# Side-chain choices for a nanobody against rRNA methyltransferase H

The target was ribosomal RNA large subunit methyltransferase H from Bacteroidota: MKIILLLVGKTEFPWVRSGIELYEERLKHYVSYQRIEIQELKATSSLTRQQIKEREGDAIMKYLKPNDELILMDERGEEFTSERFASQIEKKSIHGTKNVVFAIGGAYGFSDDIYKRANEKISLSKMTFSHQMVRVIFLEQLYRAYTIIKGEPYHHK

The starting nanobody (VHH) was: QVQLVESGGGLVQAGDSLRLSCAASGLTVEIIFMGWFRQAPGREREFVASIYLPAGKTYGTDSVKGRFAISRDNAKNTMYLQMNSLKPEDTAVYYCAALAWSASSGYGLYWGQGTQVTVSS

Computed backbone of the complex, before any changes:
Amino acid sequence: MKIILLLVGKTEFPWVRSGIELYEERLKHYVSYQRIEIQELKATSSLTRQQIKEREGDAIMKYLKPNDELILMDERGEEFTSERFASQIEKKSIHGTKNVVFAIGGAYGFSDDIYKRANEKISLSKMTFSHQMVRVIFLEQLYRAYTIIKGEPYHHK
Amino acid sequence: QVQLVESGGGLVQAGDSLRLSCAASGLTVEIIFMGWFRQAPGREREFVASIYLPAGKTYGTDSVKGRFAISRDNAKNTMYLQMNSLKPEDTAVYYCAALAWSASSGYGLYWGQGTQVTVSS
Repeated sequence: MKIILLLVGKTEFPWVRSGIELYEERLKHYVSYQRIEIQELKATSSLTRQQIKEREGDAIMKYLKPNDELILMDERGEEFTSERFASQIEKKSIHGTKNVVFAIGGAYGFSDDIYKRANEKISLSKMTFSHQMVRVIFLEQLYRAYTIIKGEPYHHK
Repeated sequence: QVQLVESGGGLVQAGDSLRLSCAASGLTVEIIFMGWFRQAPGREREFVASIYLPAGKTYGTDSVKGRFAISRDNAKNTMYLQMNSLKPEDTAVYYCAALAWSASSGYGLYWGQGTQVTVSS
């Protein structure tokens, strides 16, 4: 199973990038992993927020194969514990899922077409975070999930 | 709930050193990230230095590299910013920030109240 983290917009802050790289280095020992950063579009006099979402959605769609599982990081998504997250990751691996794509959208969120294509939506917290900080939080949770799956001493209930 | 308490600020001369402390307290939390940010009058808050825990990976902004060092005392749950060769442009309110996780409340981003650092020429 391969995990793909698909990000709309480059990682802007060096201290966020430092956190991303830390957990990516740890993840490489557990799972085939890739990060993809899609160019973020800026609002102009000729582009509305809705048009930006649609163009970003089209760009996201280009990275998706028909059988890829698309999971959106969305505040309205299902919250679950680190143990449940680990269990769901493990179930997808056992079921032979080839690619699991986790997407973090741009400043204006996801297009309707992306919501229709998505298999799941998850929320990492009840609190709102910037799209930059969500990247580090997700990778820490993914690393934590693999330590739970392997029974390693990192996660404490 | 995490509480962050900064200390060690003050008035110093250019070329002097200061050590800022940030003590974190709270029930059943894991601190994943700690960082220092600063805000000079009329300017936006800017990043200074960070440490990711428990690995201890650090990063400092270019303007303070070689002069400032971030560290943590694991036993005391306290982060430090050693500031050497201070310059008047380092004058700011310095804020401690932490990203913490708990089983009961999930992730939270927390800020201290700030400590004033003033460097006179």

The site was mostly helical. With each chain numbered sequentially, not by an antibody scheme, the binder's CDR2 lay along target residues P14 to R26, while binder F33, F37 and F47 gathered around target W15. CDR1 and CDR3 met a second helical stretch, target M133 to R144, and CDR3 also reached target loop residues F129 and H155. Every structure and binding outcome here was computed, not measured.

## The CDR3 edge and the CDR2 face

Trial 1, G108R/L109Y, was predicted to bind far more weakly than the starting design. Binder G108 and L109 had only grazed the target loop around F129, and the variant could not be placed reliably. Added bulk may have crowded this edge, but neither replacement was tested alone.

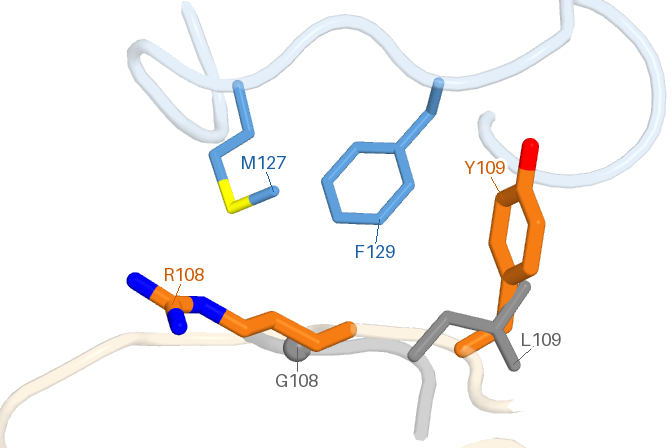
G108R/L109Y beside target M127 and F129, with old side chains gray, new ones orange and target residues blue. Throughout, dashed lines are the polar contacts of just the one model drawn; a bond that most other predictions lack is treated as absent in the text.

In trial 2, K57N gave a large predicted loss. Binder K57 had formed a salt bridge with target E21, which the shorter, neutral asparagine could not reproduce. No dependable pose emerged, suggesting that the charge pair helped to seat CDR2.

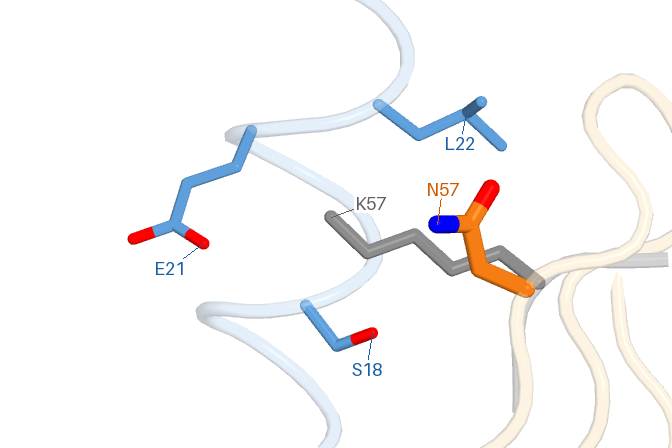
K57N laid onto the earlier design's pose, with target S18, E21 and L22.

Trial 3, K57Y/G108S, was predicted to be strongly deleterious. It removed the same charge and added a side chain near target M127 and F129, leaving the binding mode uncertain. The missing salt bridge was a plausible cause, though the serine may have contributed.

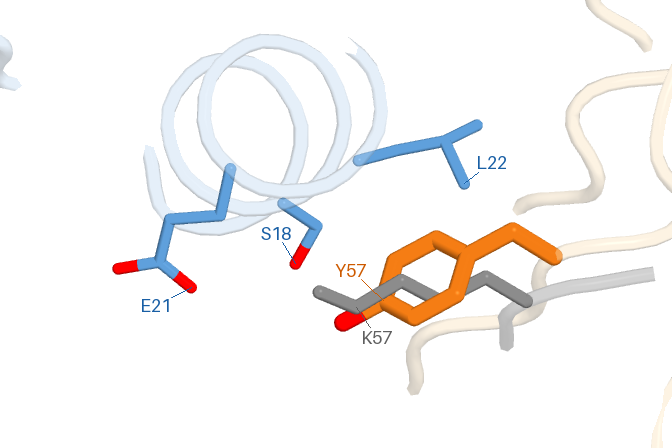
K57Y near target S18, E21 and L22.

With Y52K/Y107R in trial 4, predicted binding was greatly reduced. Binder Y52 had hydrogen-bonded to the target W15 backbone and rested against S18, G19, L22 and V136. Binder Y107 had nestled among target F129, I137 and Q141, hydrogen-bonding to E140 and Q141. Flexible, charged chains probably filled these spaces poorly, but there was no trustworthy pose to confirm it.

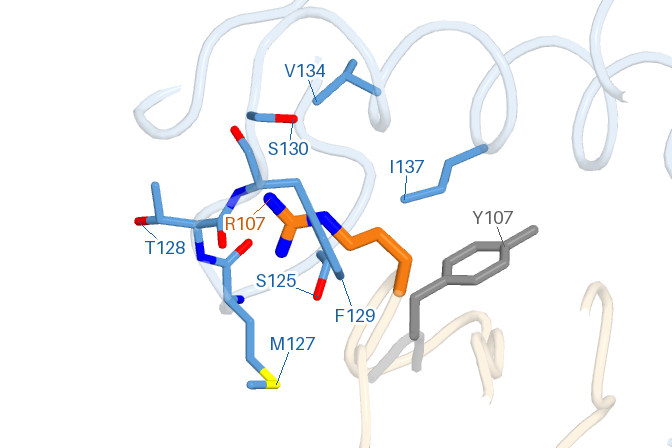
Y107R laid onto the earlier design's pose, with target residues including M127, F129 and I137.

Trial 5, P54Y/K57N, was predicted to be about neutral. Binder N57 lost the salt bridge and only brushed target L22, while binder Y54 kept proline's contact with target Y154 and added R26. Since K57N alone had been so costly, the tyrosine apparently compensated, perhaps through that extra packing. The pair was not kept.

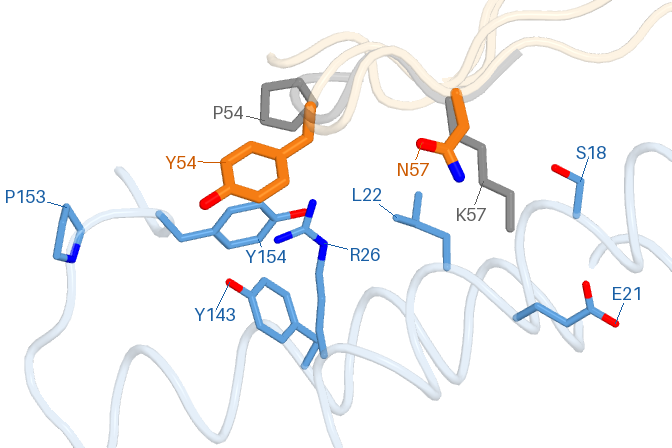
P54Y/K57N with target residues including E21, L22, R26 and Y154.

L53H/L109E, in trial 6, was predicted to destabilize the complex severely. The two binder leucines had made only glancing contact with target Y23 and F129, respectively, and the variant had no reliable placement. Those contacts did not explain so large an effect.

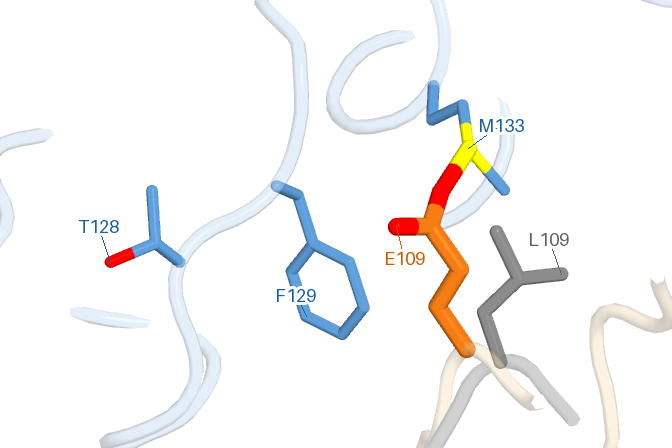
L109E near target T128, F129 and M133.

## Around target W15 and R144

Trial 7, E30D/Y52W, was predicted to bind more tightly and replaced the starting design as the running best. Binder D30 kept the salt bridge to target R144 and gained packing and a hydrogen bond with H156. Binder W52 preserved the hydrogen bond to the target W15 backbone and most of tyrosine's packing, except with L22. Like tyrosine, tryptophan combines a flat ring with a hydrogen-bond donor.

Nearby, the binder L53 backbone gained a hydrogen bond to target Y23, while binder L99 lost contact with target I137. Either replacement, or both, could have supplied the benefit.

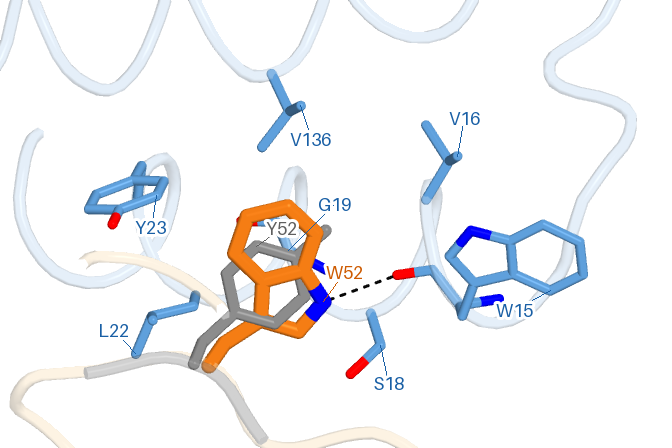
Y52W among target residues including W15, S18, L22, Y23 and V136.

W101Q brought a predicted loss in trial 8. Binder W101 had lain against target R144 and H155, whereas glutamine hydrogen-bonded to target S82. The salt bridge from binder K57 also disappeared, as did a hydrogen bond from binder Y107 to the target I137 backbone. A new polar contact and some regained packing elsewhere seemed a poor trade for the ring.

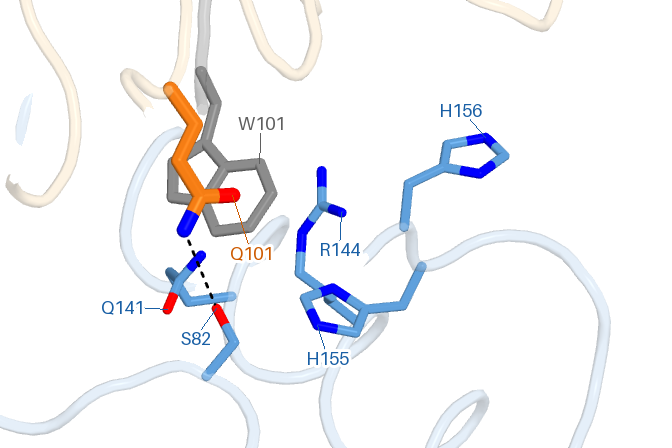
W101Q with target S82, Q141, R144, H155 and H156.

Trial 9, L99S, was predicted to bind much more weakly. In the running best, binder L99 sat against target F129, near M133 and I137. The variant yielded no convincing pose, plausibly because a small, polar serine could not cover this greasy patch.

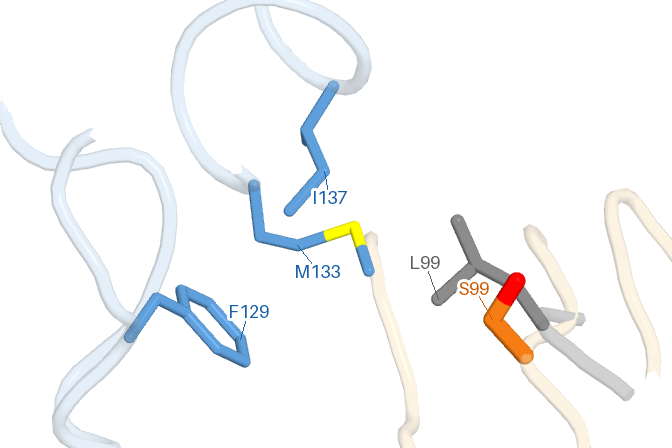
L99S beside target F129, M133 and I137.

In trial 10, A55Q/W101E reduced predicted binding. Binder Q55 kept alanine's contact with target L22 and reached R26, but binder E101 only skimmed target S82 and R144, forming no salt bridge despite its charge. Among other shifts, the binder's polar links to target Y23 and E21 were lost. Removing the ring was a likely cause, given trial 8, although the pair did not isolate it.

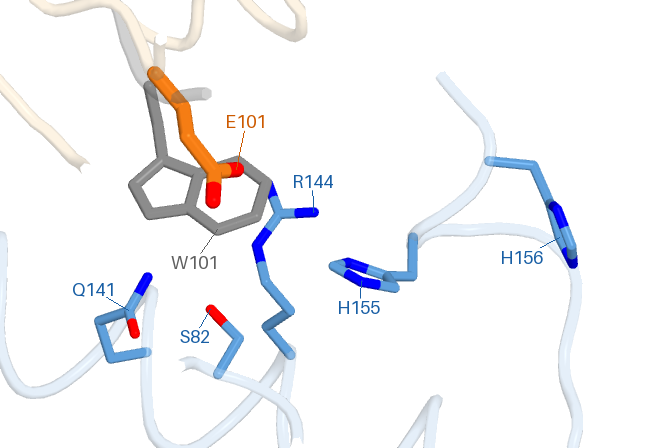
W101E with target S82, Q141, R144, H155 and H156.

Trial 11, S50F/L53Y, was predicted to be deleterious. Binder F50 pressed against target W15, which serine had hardly reached, but binder Y53 had no lasting target contact, giving up the backbone hydrogen bond to Y23. Binder F33 and W52 gained contacts, while binder P54 and K57 parted from target Y154 and E21. The larger rings may have shifted CDR2.

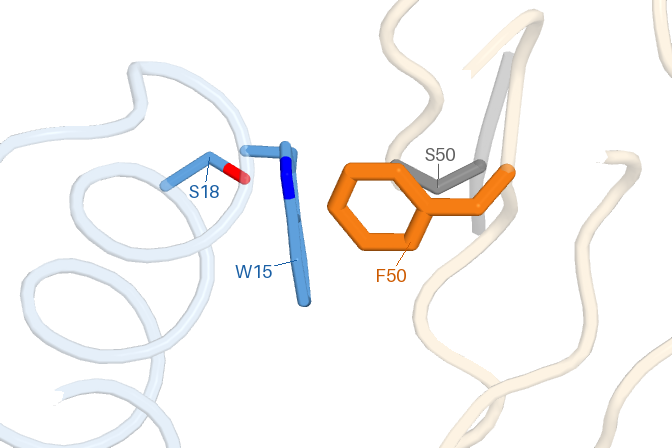
S50F next to target W15 and S18.

K57R/W101F gave a predicted gain in trial 12 and became the running best. Binder R57 formed salt bridges with target E21 and E25 and leaned on L22, consistent with arginine's long reach and broad charged group. Binder F101 kept a ring against target R144 and exchanged H155 for Q141, while binder W52 picked up target Y23. The contributions of the two replacements could not be separated.

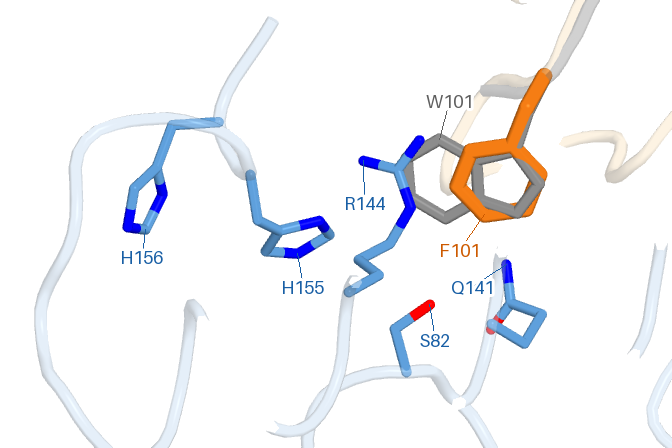
W101F with target S82, Q141, R144, H155 and H156.

## The target loops at M127 and Y154

Trial 13, T58Y/Y107Q, was predicted to destabilize the complex greatly. Binder position 58 went from a faint contact with target S18 to no steady contact. Binder Q107 lost tyrosine's packing and its hydrogen bonds to target E140 and Q141, merely grazing S125 and K126, and binder F101 also lost target Q141. Together with trial 4, this pointed to Y107 as an anchor, though it was never replaced alone.

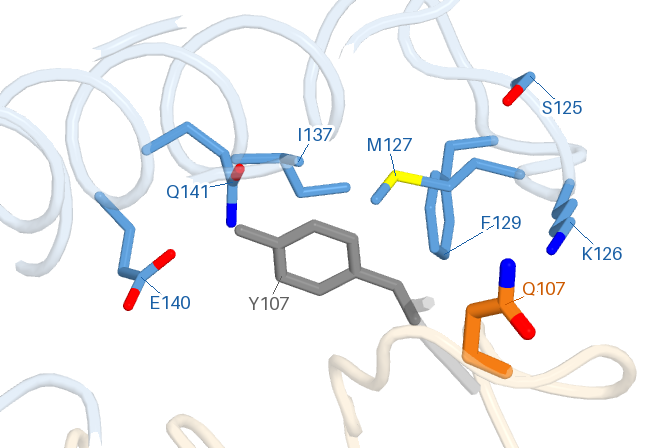
Y107Q with target residues including S125, K126, F129, I137, E140 and Q141.

G108I left predicted binding essentially unchanged in trial 14 and was not carried forward. Binder I108 settled against target M127, which glycine had scarcely met. There was evidently room for a side chain, so a strict need for glycine could not explain trials 1 and 3.

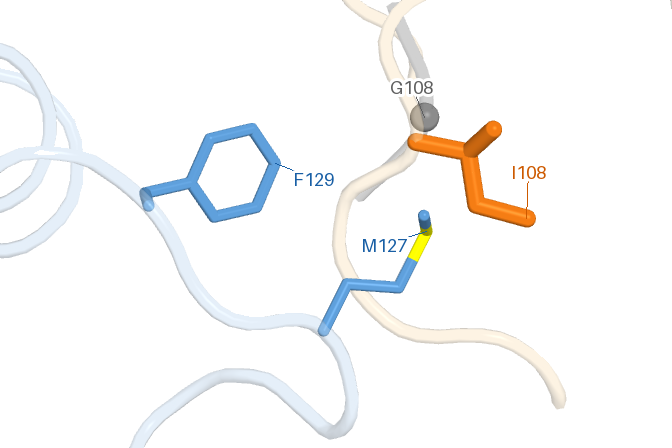
G108I beside target M127 and F129.

Trial 15, A55F, was predicted to stabilize the complex and was kept. Where binder A55 had touched only target L22, phenylalanine also reached R26, Y143 and Y154. Binder W52 regained target L22, although the binder L53 backbone hydrogen bond and some packing by binder Y59 and L99 were lost. The ring probably outweighed those losses by filling the space between the helices and the Y154 loop.

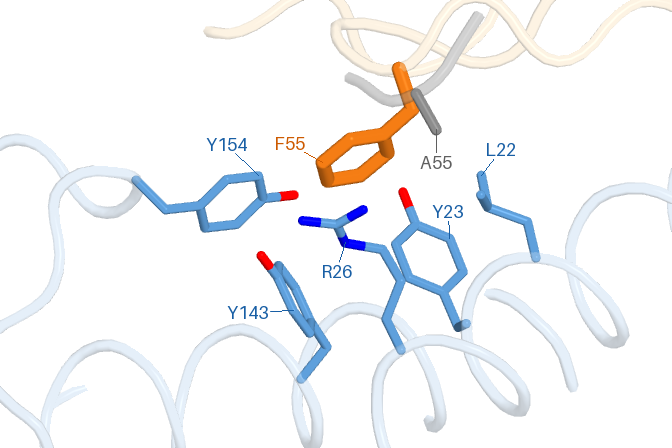
A55F among target L22, Y23, R26, Y143 and Y154.

## The interface as a whole

The best design overall carried E30D/Y52W/A55F/K57R/W101F and was predicted to bind far more tightly than the start: QVQLVESGGGLVQAGDSLRLSCAASGLTVDIIFMGWFRQAPGREREFVASIWLPFGRTYGTDSVKGRFAISRDNAKNTMYLQMNSLKPEDTAVYYCAALAFSASSGYGLYWGQGTQVTVSS

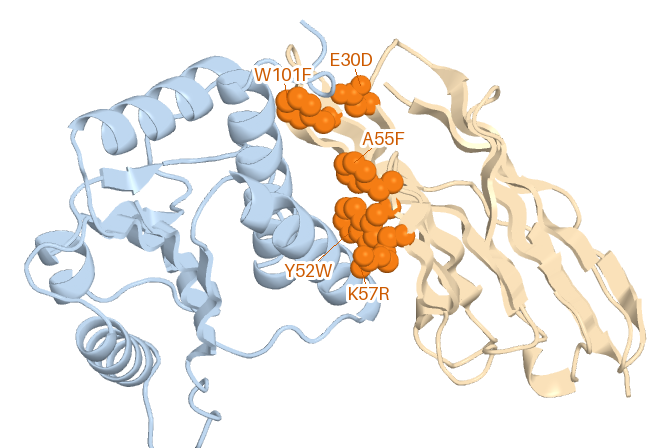
The final complex, with the target pale blue, the binder pale orange and side chains that differ from the start as orange spheres.

Along the target's W15 helix, the predictions favored a hydrogen-bonding aromatic at binder position 52, phenylalanine at 55, and a positive charge at 57 facing target E21 and E25. The final model retained the salt bridge to E25. Binder F33, F37 and F47 still surrounded target W15, but were never varied.

Along the R144 helix, they favored an acidic residue at binder position 30, hydrophobic leucine at 99, an aromatic ring at 101 and tyrosine at 107. They argued against serine at 99, glutamine or glutamate at 101, and removing the charge at 57 without compensating packing. Replacements at 53, 107 and 109 also warranted caution, though they were tested only in pairs, while extra packing at 108 brought no predicted benefit.